A minibinder against a DUF4440 domain-containing protein from Amycolatopsis

The surface that the binder covered on this DUF4440 domain-containing protein from Amycolatopsis was made of helices, strands and the loops beside them, with aromatic, aliphatic and charged side chains close together. The 66-residue binder met it mainly through the loop between its first two helices and one face of its third helix.

Target sequence: MTTTESGTSSREADIEAIKQVIADFQYAHANQLVDEYMSLFKKDAIATMAGGKVLLGHDELIGHVRTAYARKSEGVSTYELVHLQFIRPDVAAVKLHQVHTSDTDDDLRNEGTPLWILTREEDGRWWLAATQNTPVLKD

Starting binder sequence: DIIQRLLYFPDDGFMDLETAKRLKKEIAEYLKDYGDELSPKIRELLIKQYKRLKKFIEETEEIEKR

All structures and outcomes here were computed, and none was confirmed by experiment. Each candidate was made from, and compared with, the best design up to that point, called the reference.

The first candidate, Phe9Leu + Pro10Leu, altered the binder's loop. Phe9 had packed on target Leu108 and hydrogen-bonded through its backbone to Asn110, while Pro10 grazed target Ala50 and Gly51. The modelled interaction became weaker. The binder shifted, Leu9 packed on target Asn110 without the hydrogen bond, and binder Asp12 lost its bonds to target His29 and Asn133. The pair may have disturbed the loop's shape, though neither mutation could be blamed individually.

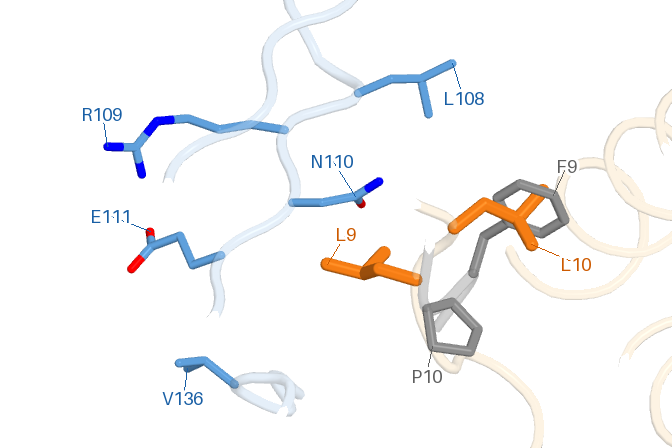
Phe9Leu + Pro10Leu near target Leu108, Asn110 and Val136, with old side chains in gray, new ones in orange and target residues in blue. Here and below, any dashes link polar atoms that lie close in one sampled model; the text follows the consensus of the predictions, so the two can differ.

Thr19Leu, in the second helix, replaced a residue that hydrogen-bonded to the backbone of target Gly51. This weakened the modelled interaction. Leucine barely reached Gly51, and several loop contacts disappeared. A backbone polar group offers little to a hydrocarbon side chain, so the missing hydroxyl was a likely cause.

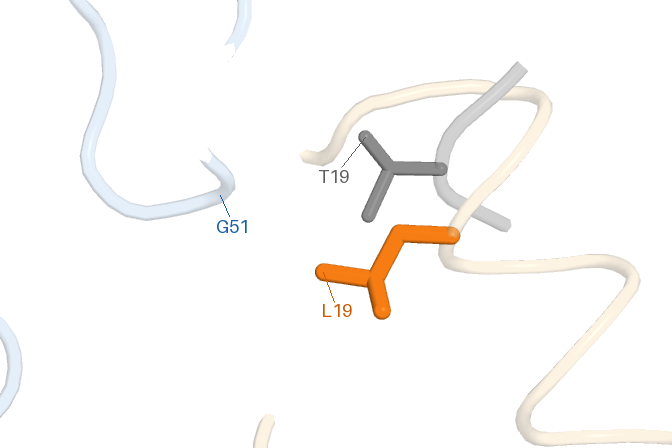
Thr19Leu beside target Gly51.

In the third helix, Lys48Leu removed a lysine that formed salt bridges with target Asp105 and Asp107. The modelled interaction was essentially unchanged. Leucine rested against Asp105 instead. Exposed salt bridges compete with water, which may explain why these were dispensable.

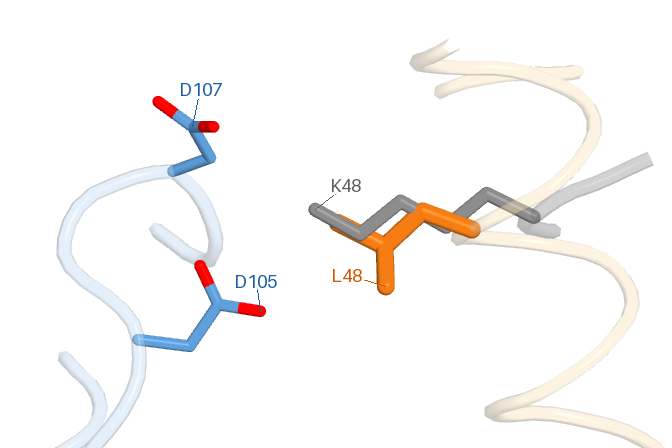
Lys48Leu with target Asp105 and Asp107.

Pro10Ser + Asp12Leu changed the lightly touching proline together with an aspartate that bonded to target His29 through its backbone and also to target Asn133. The result was a weaker modelled interaction. No reliable pose emerged, so contacts could not explain the loss or divide it between the mutations.

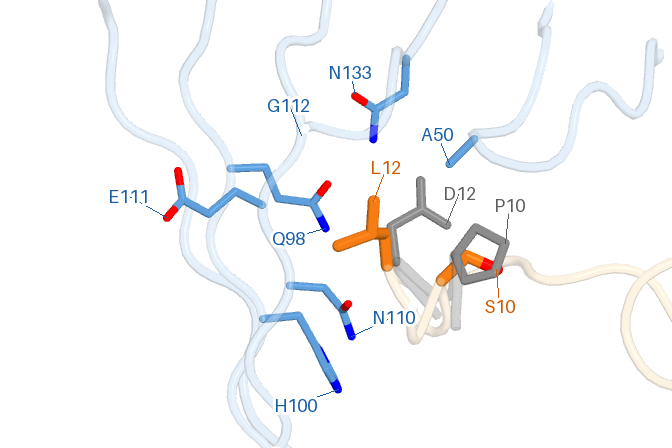
Pro10Ser + Asp12Leu among target Ala50, His100, Asn110 and Asn133.

Ile63, near the end of the third helix, lay against target Thr67, Ala70 and Arg71. With Ile63Leu, the modelled interaction weakened. Leucine kept Thr67 and Ala70 but no longer packed on Arg71. As the two side chains are isomers, the position of the branch probably mattered to the fit.

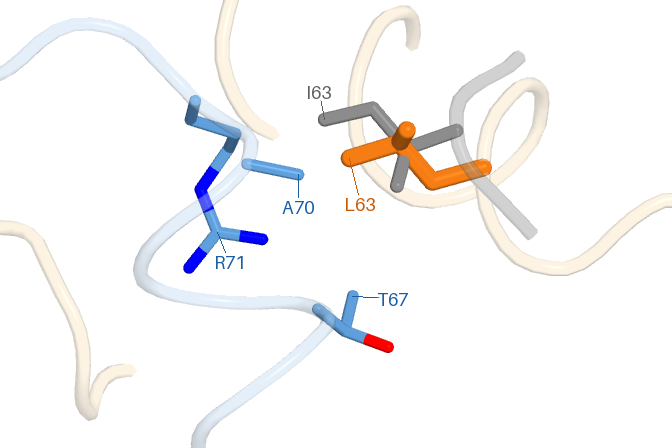
Ile63Leu against target Thr67, Ala70 and Arg71.

Phe9Leu + Phe56Leu exchanged two aromatic residues, the first lying on target Leu108 and the second, in the third helix, on target Arg71. The modelled interaction grew stronger, and this candidate became the reference. Leu9 kept the backbone bond to target Asn110, and Leu56 still packed on Arg71. Binder Tyr8 moved from target Pro135 and Leu137 to Lys138, binder Pro10 reached Pro135, and binder Lys41 replaced Lys48 as the partner of target Asp107. Smaller side chains may have let the binder settle differently, but the gain could be credited only to the pair.

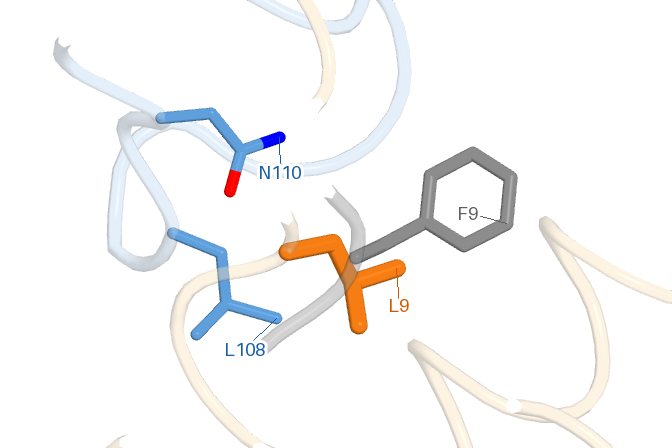
The Phe9Leu mutation with target Leu108 and Asn110.

Phe14Glu placed a carboxylate in the loop where a ring had packed among target His29, Tyr37, Met49, His64, Ala68 and Tyr69, with a backbone bond to His64. Here the modelled interaction lost strength. The pose shifted, and glutamate hydrogen-bonded to target Asn133 and the backbone of Ala50. These bonds apparently could not repay the loss of a ring from a largely aromatic pocket.

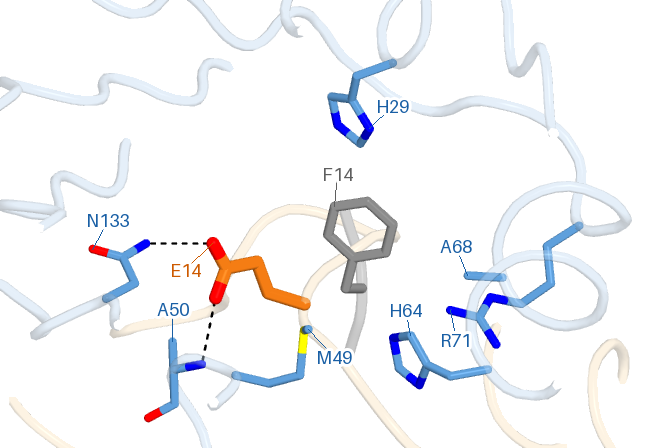
Phe14Glu among target His29, Met49, Ala50, His64 and Asn133.

Tyr8Asn shortened the loop residue that now rested on target Lys138. A stronger modelled interaction followed, making this the new reference. Asparagine hydrogen-bonded to the backbone of target Glu111 and Val136, and binder Leu45 gained contact with target Asp107. A short amide can donate and accept hydrogen bonds, and it plausibly suited this stretch of accessible backbone better than a bulky ring.

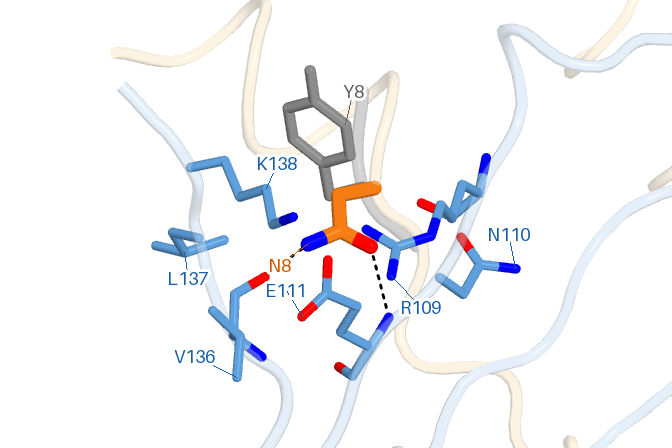
Tyr8Asn near target Glu111, Val136 and Lys138.

Phe14Glu was then made in the reference carrying Asn8, where the ring still occupied the same pocket. The modelled interaction became far weaker. The binder could not be placed with confidence, leaving no new contacts to interpret. Both results at this position suggested that the interface depended on a filled pocket.

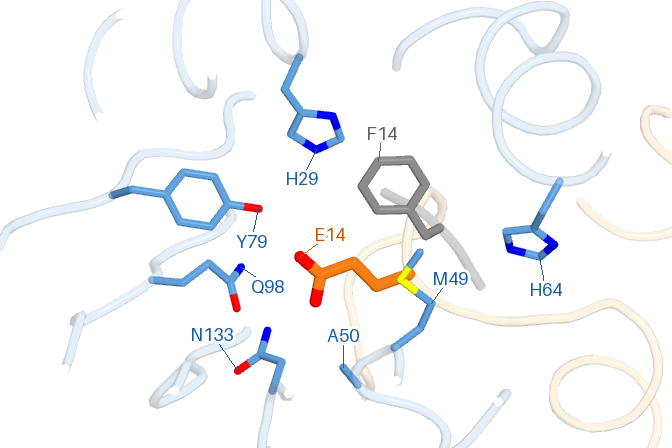
Phe14Glu, with the variant laid onto the earlier design's pose, near target His29, Met49, His64 and Tyr79.

Leu56Asn put a polar side chain where leucine packed on target Arg71. It made no appreciable difference to the modelled interaction. Asparagine also lay against Arg71, and binder Glu59 joined it there. The position evidently did not require a hydrophobic residue.

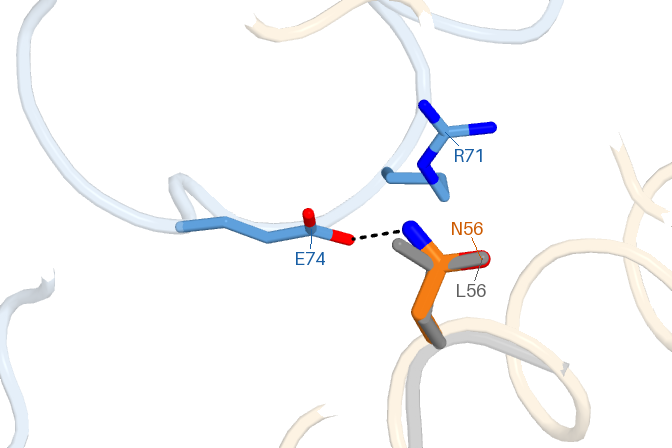
Leu56Asn with target Arg71 and Glu74.

Asp12Ala + Ala28Gly combined mutations in the loop and second helix. Asp12 had bonded to target His29 and Asn133 and packed on Ala50, whereas Ala28 had no lasting target contact. The modelled interaction held level. Ala12 touched target His100, Gly28 stayed out of the interface, and binder Asp11 took up contacts with target Met49 and Ala50. The neighboring aspartate may thus have compensated for the one removed.

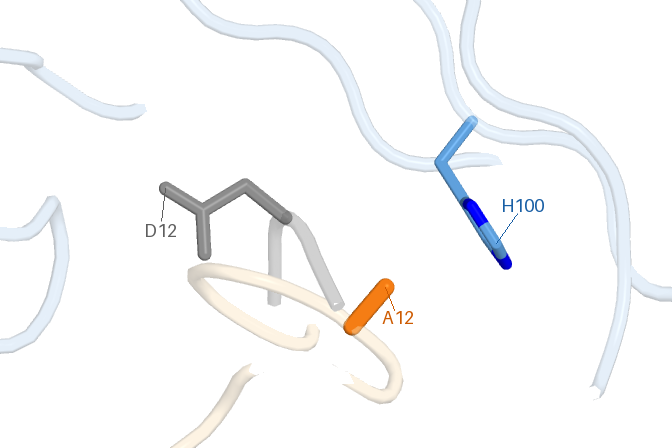
Asp12Ala near target His100, with the old binder laid onto the new pose.

Leu45 in the third helix packed on target Asp107 and Leu108. Leu45Lys left the modelled interaction about as strong as before. Despite the nearby acidic residues, lysine found no steady partner, and the salt bridge from binder Lys41 to Asp107 was lost. This edge of the interface seemed to contribute little.

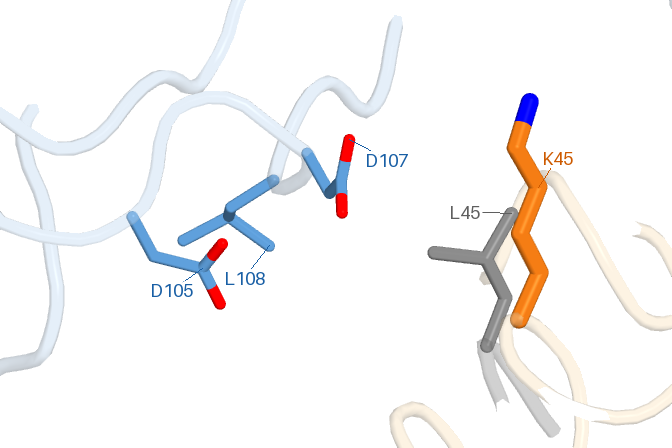
Leu45Lys near target Asp105, Asp107 and Leu108.

Ile63Thr kept the branching of the isoleucine that lay on target Thr67, Ala70 and Arg71, but in a smaller, more polar side chain. The modelled interaction declined. Threonine reached only Ala70. Taken with the leucine result, this suggested that the site wanted both the shape and the nonpolar bulk of isoleucine.

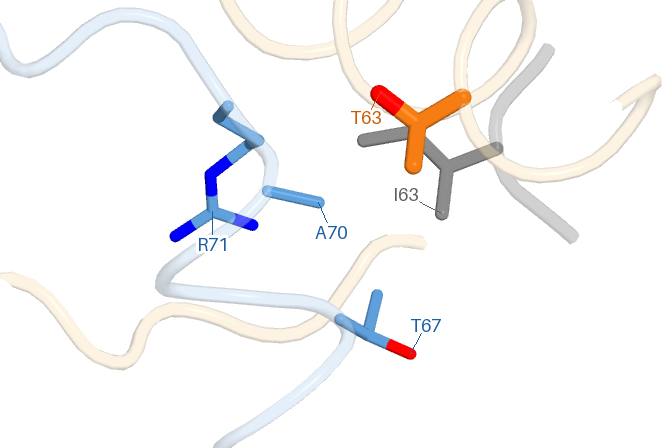
Ile63Thr beside target Thr67, Ala70 and Arg71.

Leu9Pro + Asp12Ala altered the residue whose backbone bonded to target Asn110 and the aspartate that met target His29, Ala50 and Asn133. On balance, the modelled interaction was unaffected. Pro9 preserved the backbone bond, Ala12 touched target His100, and binder Asp11 again engaged target Met49 and Ala50. The loop appeared able to trade one set of contacts for another.

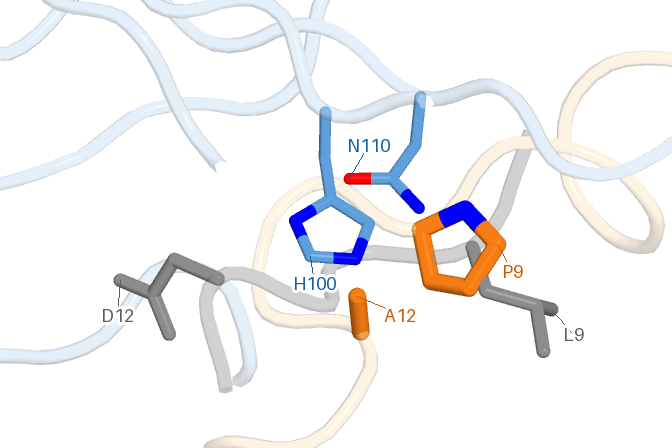
Leu9Pro + Asp12Ala near target His100 and Asn110, with the old binder laid onto the new pose.

Pro10Leu was made alone, at a proline that by now packed on target Ala50, Gly51 and Pro135. The strength of the modelled interaction stayed much the same. Leucine kept Ala50 and Pro135 and extended to target Gln98, Asn110 and Glu111, while binder Asp12 lost its bond to target Asn133 and binder Phe14 its packing on target His64. Gains and losses probably cancelled.

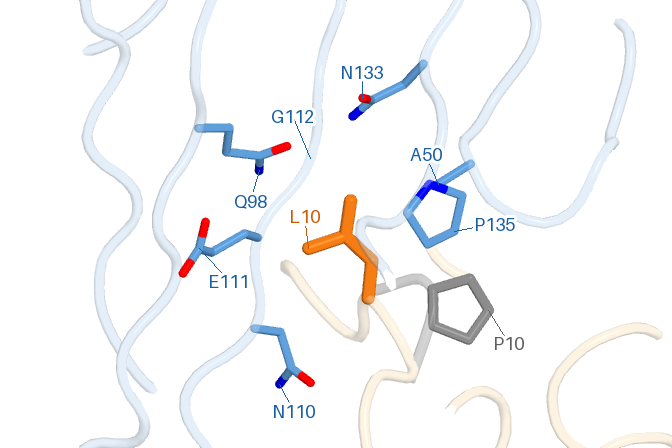
Pro10Leu among target Ala50, Gln98, Asn110 and Pro135.

Leu9Pro by itself changed the residue bonded to target Asn110 while leaving binder Asp12 in place. The modelled interaction came out weaker. The Asn110 bond survived, but Asp12 lost its bond to target Asn133, and binder Gly13 its backbone bond to target Arg71. Proline restricts the backbone and may have strained the loop in a way that the rearrangement accompanying Asp12Ala had relieved.

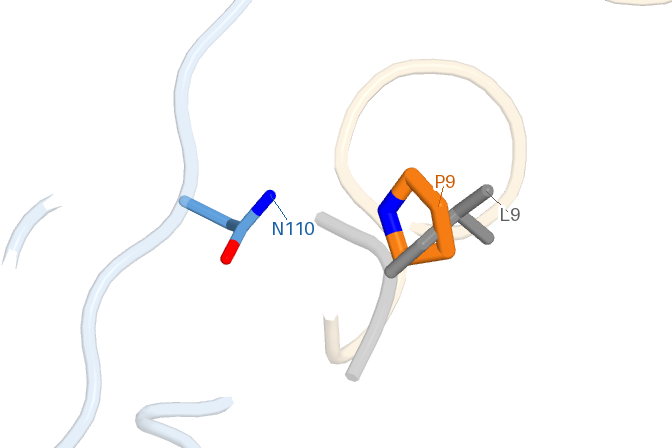
Leu9Pro beside target Asn110.

Leu7Tyr enlarged a residue in the first helix that only brushed target Leu108 and Asn110. No clear change appeared in the modelled interaction. Tyrosine made no persistent contact, presumably because the position lay too far out to use the extra bulk.

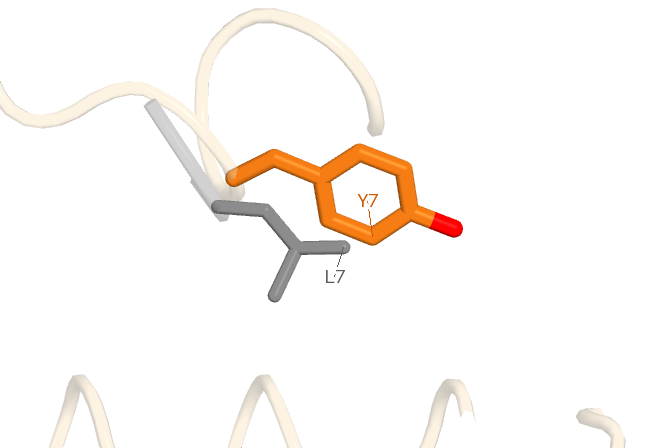
Leu7Tyr, with no target residue close enough to be drawn.

Gly13Phe added a ring at a loop position that had met the target through a backbone bond to Arg71. The modelled interaction strengthened, and the candidate became the reference. The pose shifted so that Phe13 packed on target His29, Tyr37, Ala68 and Tyr69 and bonded through its backbone to His64, largely assuming the role of Phe14. Phe14 moved onto target Met49, Tyr79 and Asn133, with a backbone-to-backbone bond to Ala50. Binder Asp11 bonded to target Asn110 as Leu9 let go, and binder Asp12 took over the bond to Arg71. Adjacent rings probably filled the pocket more completely than one could.

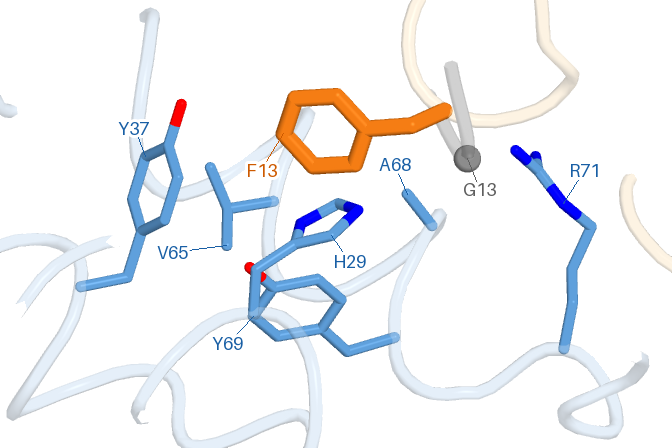
Gly13Phe among target His29, Tyr37, Ala68, Tyr69 and Arg71.

That candidate, carrying Tyr8Asn + Phe9Leu + Gly13Phe + Phe56Leu, was the best overall. Its modelled interaction was far stronger than that of the starting binder, and its interface was predicted with confidence.

Final binder sequence: DIIQRLLNLPDDFFMDLETAKRLKKEIAEYLKDYGDELSPKIRELLIKQYKRLKKLIEETEEIEKR

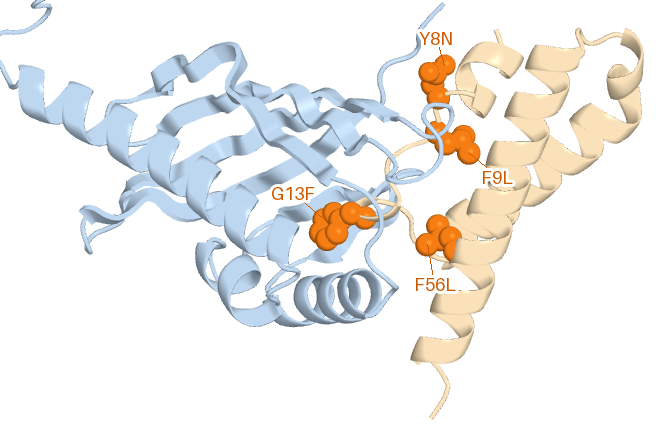
The whole final complex, with the target in pale blue, the binder in pale orange and side chains that differ from the start as orange spheres.

Above all, the predictions favored aromatic side chains at binder positions 13 and 14, one against target His29, Tyr37, Ala68 and Tyr69 and the other against Met49, Tyr79 and Asn133. They also favored isoleucine at binder position 63, on target Thr67, Ala70 and Arg71, and threonine at 19, able to bond to the target backbone around Ala50 and Gly51. Asparagine was preferred to tyrosine at binder position 8, although in the final pose it packed on target Leu137 rather than keeping its earlier hydrogen bonds. Leucines at 9 and 56 helped as a pair, and 56 also accepted asparagine.

Binder positions 7, 45 and 48 tolerated the substitutions tried, and salt bridges to target Asp105 and Asp107 appeared optional. The predictions disfavored glutamate at binder position 14, leucine at 19, leucine or threonine at 63, and proline at 9 while Asp12 remained. They also went against Phe9Leu + Pro10Leu and Pro10Ser + Asp12Leu, which suggested caution with any change that reshapes the loop presenting the aromatic rings to the target.